User: The target is exodeoxyribonuclease III from Holothuria leucospilota: MAIKIGSYNARGLRQPSKRRQQFAYLHRHHFDIVFIQETHSTSSDDRFWCNEWGGNILFSHGTSSSRGVAIFFRPGTSFDILKIHCDNSGRFVVADVGYGGSIFTLLSVYGPNLDSPNFYSNVSTCLSNFQCDNMICGGDFNFVFNLDLDKEGGARRTNFNARKDCFTLMEKI

The starting design is a 66-residue minibinder: DDKDIPEIPEATLEEVLSLVSSDEDAPTIIINNIGDPNDEGEAPVQLFVRKNGKSRLFEFYAKPIQ

Here is the predicted structure of the unmutated complex.
Amino acid sequence: MAIKIGSYNARGLRQPSKRRQQFAYLHRHHFDIVFIQETHSTSSDDRFWCNEWGGNILFSHGTSSSRGVAIFFRPGTSFDILKIHCDNSGRFVVADVGYGGSIFTLLSVYGPNLDSPNFYSNVSTCLSNFQCDNMICGGDFNFVFNLDLDKEGGARRTNFNARKDCFTLMEKI
Amino acid sequence: DDKDIPEIPEATLEEVLSLVSSDEDAPTIIINNIGDPNDEGEAPVQLFVRKNGKSRLFEFYAKPIQ
């Protein structure tokens, strides 16, 4: 059975007409799981946005004008949410979910725009508490992957340390 | 060896058609949004796929949600 997955940077979902249009689009096109970055959601939005969406949403909240990531699940699907970690700074959320007799580890990421090697190391440490046998990640990592350069440690790149930690994370998964 | 990695789908709205099944050998999938939309409203995306110890990186343009 195929699962339809989407990922996008919303650049803020606080405007109600934008949010309703995007939720309607995702429902109409039968997305089962959507990874969203820059929700600009806060803890006070949680219940209201979930009610509008009609299904489960896992948030790592940001501010009303910055960050925030989420994982959206299509209403009426049989995803069993088994374990969750929500980053306190609105930059990643991890979940183990059960579907079709398998466990999937879902990760939504909004990477920092500065070379911040501790971020991806922290994500890796968090993932050591999750199954990680079947990984699905959607994100805005704030850099472009290059497998050849990232394996070699790409010395010319401005976010060299973050790229190295992220590549190490990808190899462990 | 490389035959285990699925072919990348054509460009679509910041989405990736998943090849996830209920079997134990499902691939690892990472979707990275890497840029702003072009003049036609399409945004660049990277898709990383790993299966059976092999990795493949794809880049394509996907249409954003209006």

Where do they meet?

Expert: The binder's second strand pairs with the target strand running from Met135 to Gly139. Binder Ile30, Phe48 and Leu57 rest on a hydrophobic patch formed by target Phe141, Phe145, Leu147 and Met170, while binder Ile65 lies against a separate group that includes target Tyr8 and Tyr25. All structures and binding changes here are computational predictions, with no laboratory measurement behind them.

User: What does V20Y/I31N do to the starting design?

Expert: It is predicted to diminish binding, and the variant has no reliable placement on the target. Binder Val20 has no lasting contact, but Ile31 touches target Ser7 and pairs through its backbone with Cys137 and Gly139. Asparagine is polar and favors strands less, so it may weaken that pairing, though Tyr20 could also contribute.

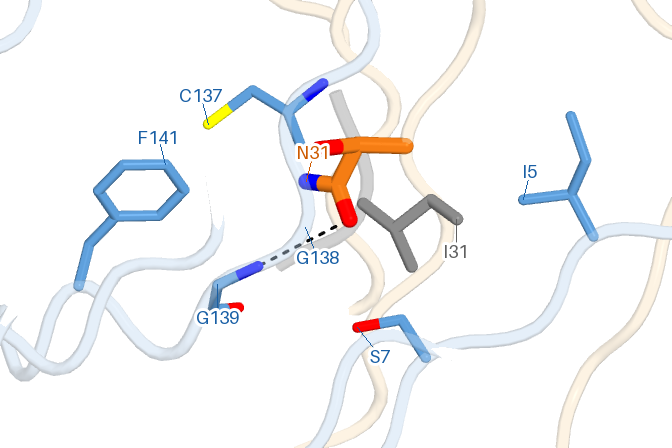
I31N near target Ser7, Cys137 and Gly139, with the old side chain in gray, the new one in orange and target residues in blue. Dashes in these pictures mark polar contacts in a single prediction; a bond that most other predictions lack is treated as absent in the text.

User: And I29V/L57Y?

Expert: This pair is computed to be unfavorable, again without a dependable binding position. Binder Ile29 makes backbone hydrogen bonds with target Met135 and Cys137, which valine should be able to keep. Binder Leu57 sits against target Phe145, where a larger tyrosine might crowd the patch, but the two effects cannot be separated.

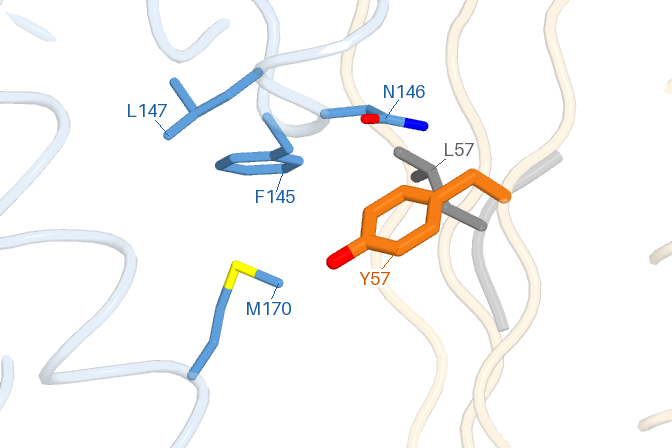
L57Y beside target Phe145, Leu147 and Met170.

User: How about A11I/P27F?

Expert: The variant is predicted to boost binding and becomes the incumbent, the design that later variants build on and are compared with. Binder Pro27 only grazes target Met135, whereas Phe27 nestles against Phe104, Asn134 and Ile136 and forms backbone hydrogen bonds with Asp133 and Met135. Binder Ile11 pairs with target Ile5, where Ala11 had no stable contact. The binder also shifts, and its N-terminal stretch takes over target Tyr8 and Gln22 from Ile65. Both new residues suit strands, so either could be helping.

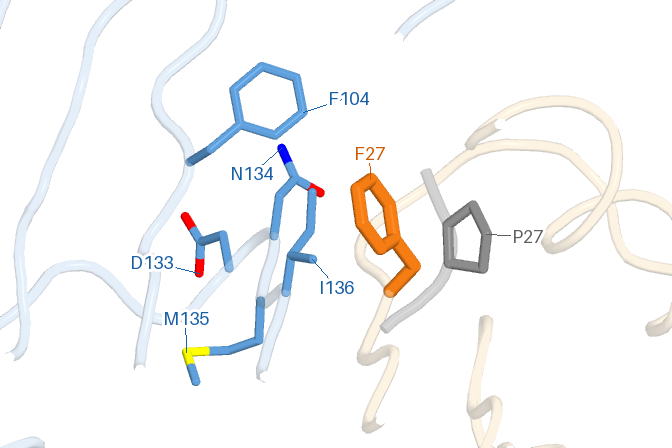
P27F among target Phe104, Asp133, Asn134, Met135 and Ile136.

User: What happens with T28D/N33T?

Expert: Predicted binding diminishes. Binder Asp28 still touches target Met135 and Ile173 but lacks the hydrogen bond from Thr28 to the Ile173 backbone, probably because a carboxylate has no hydrogen to donate. Binder Thr33 keeps the bonds Asn33 makes to target Gln37 and Gly139, but trades those to Ser7 for simple packing. Either loss could matter.

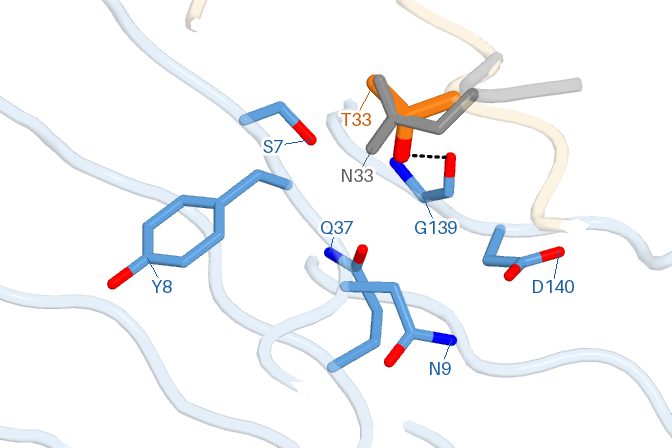
N33T near target Ser7, Tyr8, Gln37 and Gly139.

User: What about D1S/F27I?

Expert: The computed effect is unfavorable. Binder Ile27 preserves the backbone pairing but no longer reaches target Phe104 or Ile136, suggesting that the aromatic ring adds something a smaller hydrophobic group cannot. Binder Ser1 also gives up the contact between Asp1 and target Gln21, so the ring may not be the whole explanation.

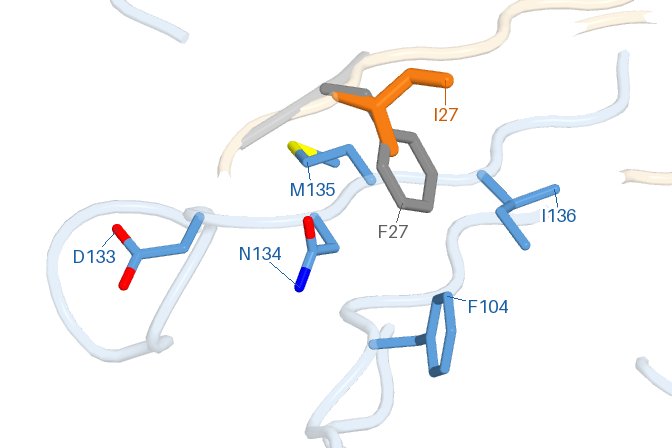
F27I beside target Phe104, Asn134 and Ile136.

User: And F27P/F60Y?

Expert: These substitutions are predicted to diminish binding sharply, leaving no trustworthy model of the complex. Binder Phe60 has no persistent target contact. Restoring Pro27 removes both the ring that meets target Phe104 and a backbone NH available for strand pairing, making it the likelier cause.

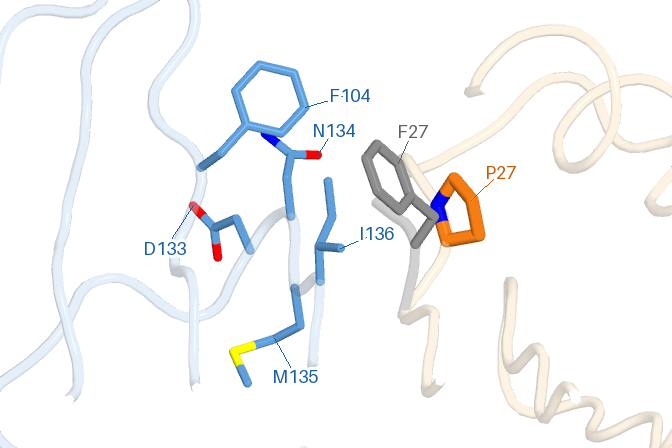
F27P near target Phe104, Asp133 and Met135.

User: How does E7D/R50I fare?

Expert: It is computed to be unfavorable. Binder position 7 stays clear of the target with either acid. Binder Arg50 hydrogen-bonds to the backbone of target Met170 and Ile173, at the end of a helix, while Ile50 merely leans on Met170. Neighboring binder Thr28 loses its hold on Ile173 too. This spot appears to suit a long hydrogen-bond donor.

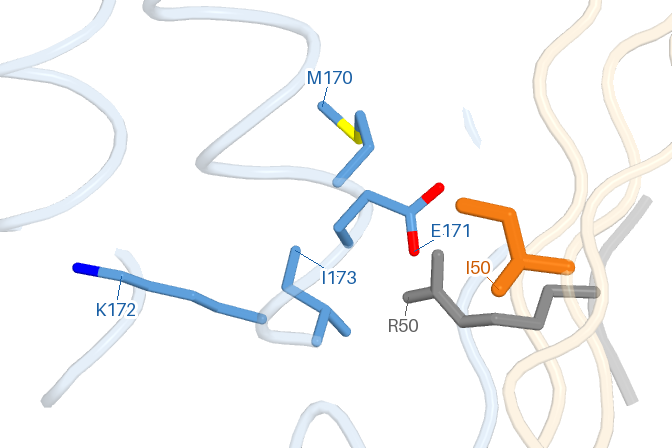
R50I alongside target Met170, Glu171 and Ile173.

User: What does P9Q/I30L do?

Expert: The prediction is diminished binding. Binder Gln9 gains a backbone hydrogen bond with target Ser7, which Pro9 only brushes, but binder Asn33 loses its bonds to that serine. Binder Leu30 keeps target Cys137 and Phe141 while losing Phe145 and Met170. Isoleucine's branching may fill this hydrophobic patch better, although the substitution is not tested alone.

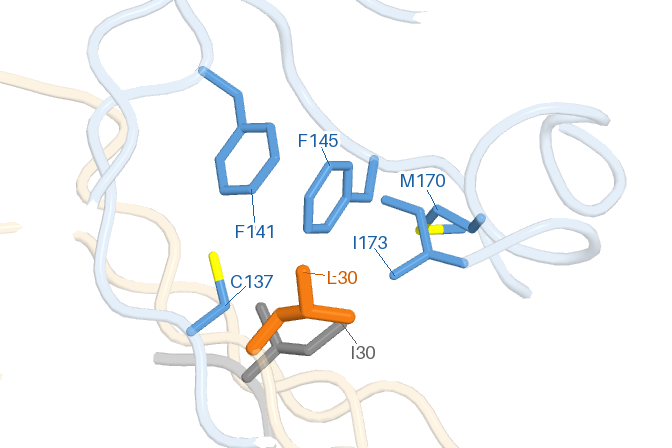
I30L among target Cys137, Phe141, Phe145 and Met170.

User: And D1Y/A26H?

Expert: Predicted binding is essentially unchanged, so the incumbent stays. Binder Tyr1 only skims target Gln21, which Asp1 rests on, and His26 touches target Asp133 just as Ala26 does. Both are loop positions, and neither larger side chain finds a new partner.

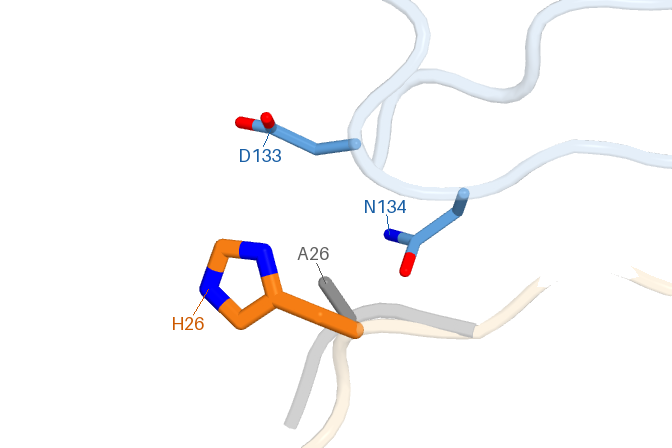
A26H next to target Asp133 and Asn134.

User: What about F27P/N32R?

Expert: This variant is computed to be strongly unfavorable and cannot be placed with confidence. Besides losing the Phe27 contacts, it replaces binder Asn32, which hydrogen-bonds to the backbone of target Phe141 and Phe143. Arginine may be too long for that niche. However, the other variant restoring Pro27 drops steeply too, so Arg32's share is unclear.

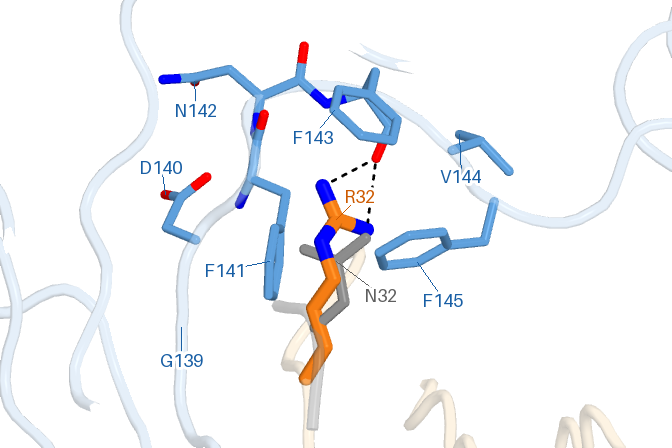
N32R near target Phe141, Phe143 and Phe145.

User: How about P6Y/L57V?

Expert: Together they are predicted to diminish binding. Binder Tyr6 lies against target Arg11 instead of Gln22, the partner of Pro6. Binder Val57 loses the packing of Leu57 on target Phe145 and Leu147, plausibly because it is too short. Hydrogen bonds from binder Thr28 and Asn33 also disappear, so the disturbance spreads beyond the substituted positions.

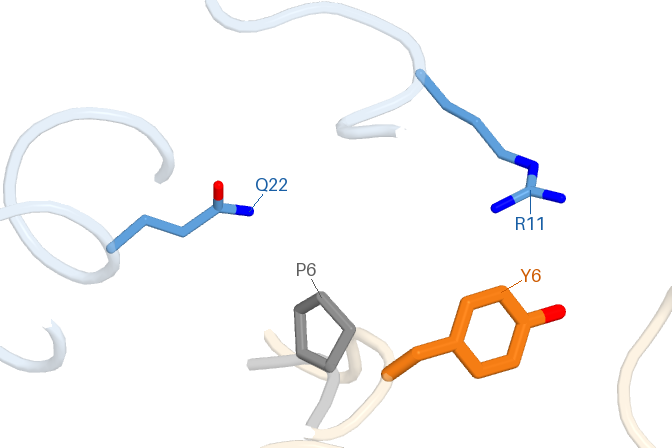
P6Y with target Arg11 and Gln22.

User: And T28F/N32I?

Expert: Computed binding diminishes steeply, and no convincing bound arrangement emerges. Binder Thr28 and Asn32 both donate side-chain hydrogen bonds to the target backbone, at Ile173 and at Phe141 and Phe143 respectively. Phenylalanine and isoleucine cannot do that. Although the surroundings are hydrophobic, these backbone groups seem to need polar partners.

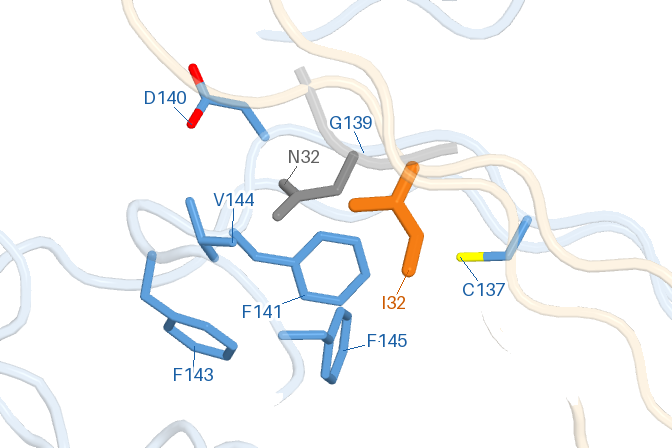
N32I beside target Phe141, Phe143 and Phe145.

User: What comes of I11K/E40K?

Expert: The pair is unfavorable in the prediction. Binder position 40 makes no regular contact either way. Binder Lys11 loses the backbone pairing of Ile11 with target Ile5, and N-terminal contacts with target Tyr8, Gln22 and Tyr25 go as well. A branched hydrophobic residue may hold this strand in register better than a flexible, charged one.

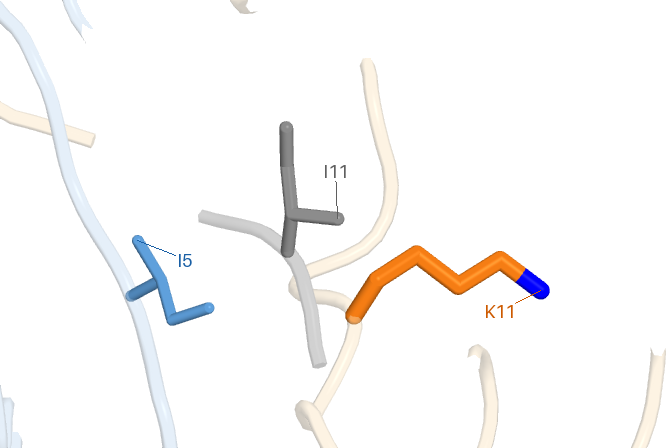
I11K next to target Ile5.

User: What about E7Q/A26R?

Expert: It is predicted to boost binding and becomes the incumbent. Binder Arg26 adds a salt bridge with target Asp133, which neither alanine nor histidine forms there. Binder Gln7 lightly touches target Ser7 and Tyr8, where Glu7 had no steady contact. The charge pairing is an attractive explanation, but removing the negative charge at position 7 may help too.

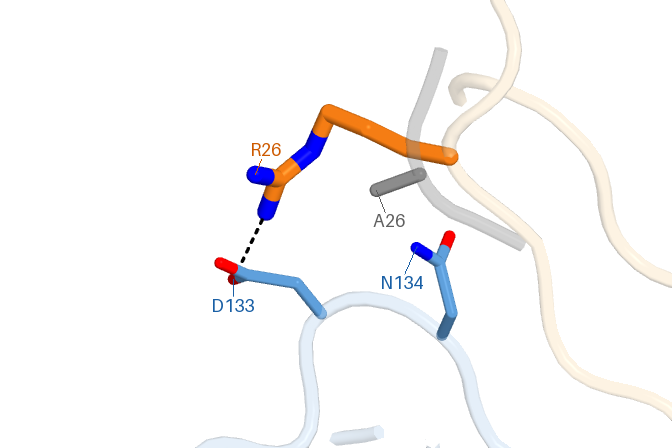
A26R beside target Asp133 and Asn134.

User: And P9F/N33P?

Expert: This variant is computed to be strongly favorable and takes over as the incumbent. Binder Phe9 forms a backbone hydrogen bond with target Ser7, plausibly using the NH that proline lacks. Binder Pro33 gives up the bonds of Asn33 to target Ser7, Gln37 and Gly139 and rests on Asp140. Elsewhere, binder Ile5 gains a backbone bond to target Arg11, while binder Asp36 loses its salt bridge there.

Gln9 makes the same Ser7 bond in an unfavorable variant, so that bond alone does not guarantee a gain. Possibly Pro33 frees Ser7 for the binder's first strand, but the contacts do not fully explain so large a change.

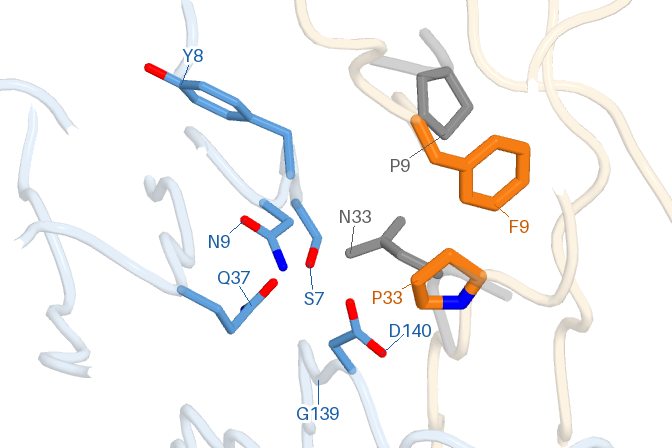
N33P and P9F around target Ser7, Gln37, Gly139 and Asp140.

User: What does E24D/I34S do?

Expert: It makes no appreciable difference to predicted binding, and the incumbent stands. Binder position 24 stays off the target, and Ser34 touches target Val144 as Ile34 does. That loop contact apparently does not require a large hydrophobic side chain.

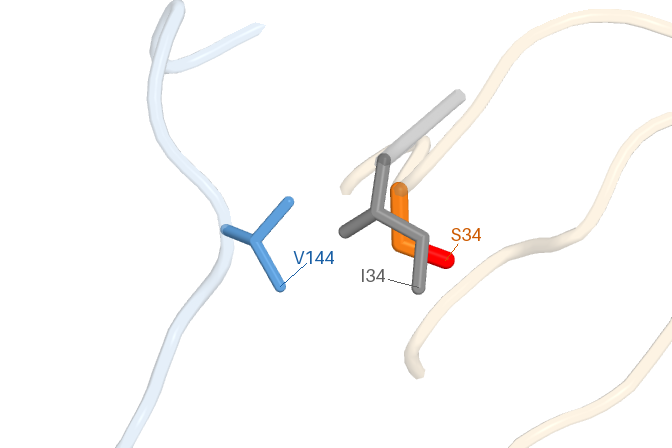
I34S next to target Val144.

User: And I5L/E24D?

Expert: The computed effect is about neutral, so neither substitution is kept. Binder Leu5 only grazes target Arg11, losing the backbone hydrogen bond of Ile5, and Asp24 again finds no partner. That bond seems to contribute little.

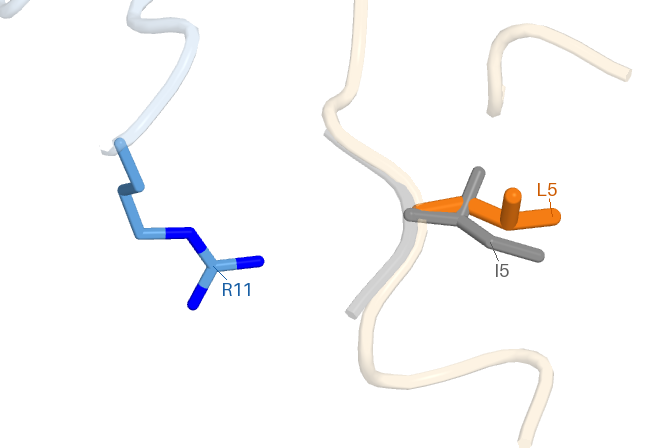
I5L beside target Arg11.

User: Which design comes out best overall?

Expert: The one carrying E7Q/P9F/A11I/A26R/P27F/N33P: DDKDIPQIFEITLEEVLSLVSSDEDRFTIIINPIGDPNDEGEAPVQLFVRKNGKSRLFEFYAKPIQ

It is predicted to bind far better than the starting design, and its interface is modelled with confidence.

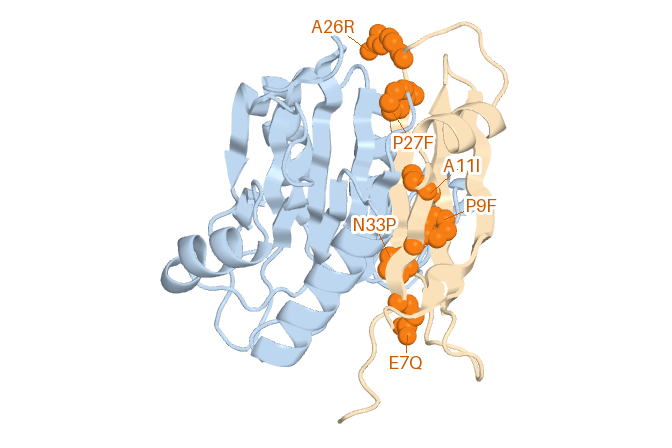
The final complex, with the target in pale blue, the binder in pale orange and side chains that differ from the start as orange spheres.

User: So what does this target want from a binder?

Expert: The predictions favor backbone pairing along two target strands. Binder Phe9, Ile11 and Leu13 follow target Ser7, Ile5 and Ile3, while binder Phe27, Ile29 and Ile31 follow Asp133 to Gly139. These positions suit hydrophobic, strand-forming residues, with an aromatic ring at 27 to reach target Phe104. Binder Ile30, Phe48 and Leu57 cover the patch around target Phe145 and Met170, where shape appears to matter as well as hydrophobicity.

Binder Thr28, Asn32 and Arg50 supply hydrogen bonds to the target backbone and are best kept as donors. Arginine at 26 complements target Asp133, though the final model shows packing there without the salt bridge. Proline is favored at 33 in combination with Phe9, and positions 5, 24 and 34 tolerate the changes tried.

Because substitutions come in pairs, individual assignments remain inferences. With that caution, the predictions argue against proline at 27, asparagine at 31 or lysine at 11, reshaping the side chains at 30 and 57, and removing the donors at 28, 32 and 50.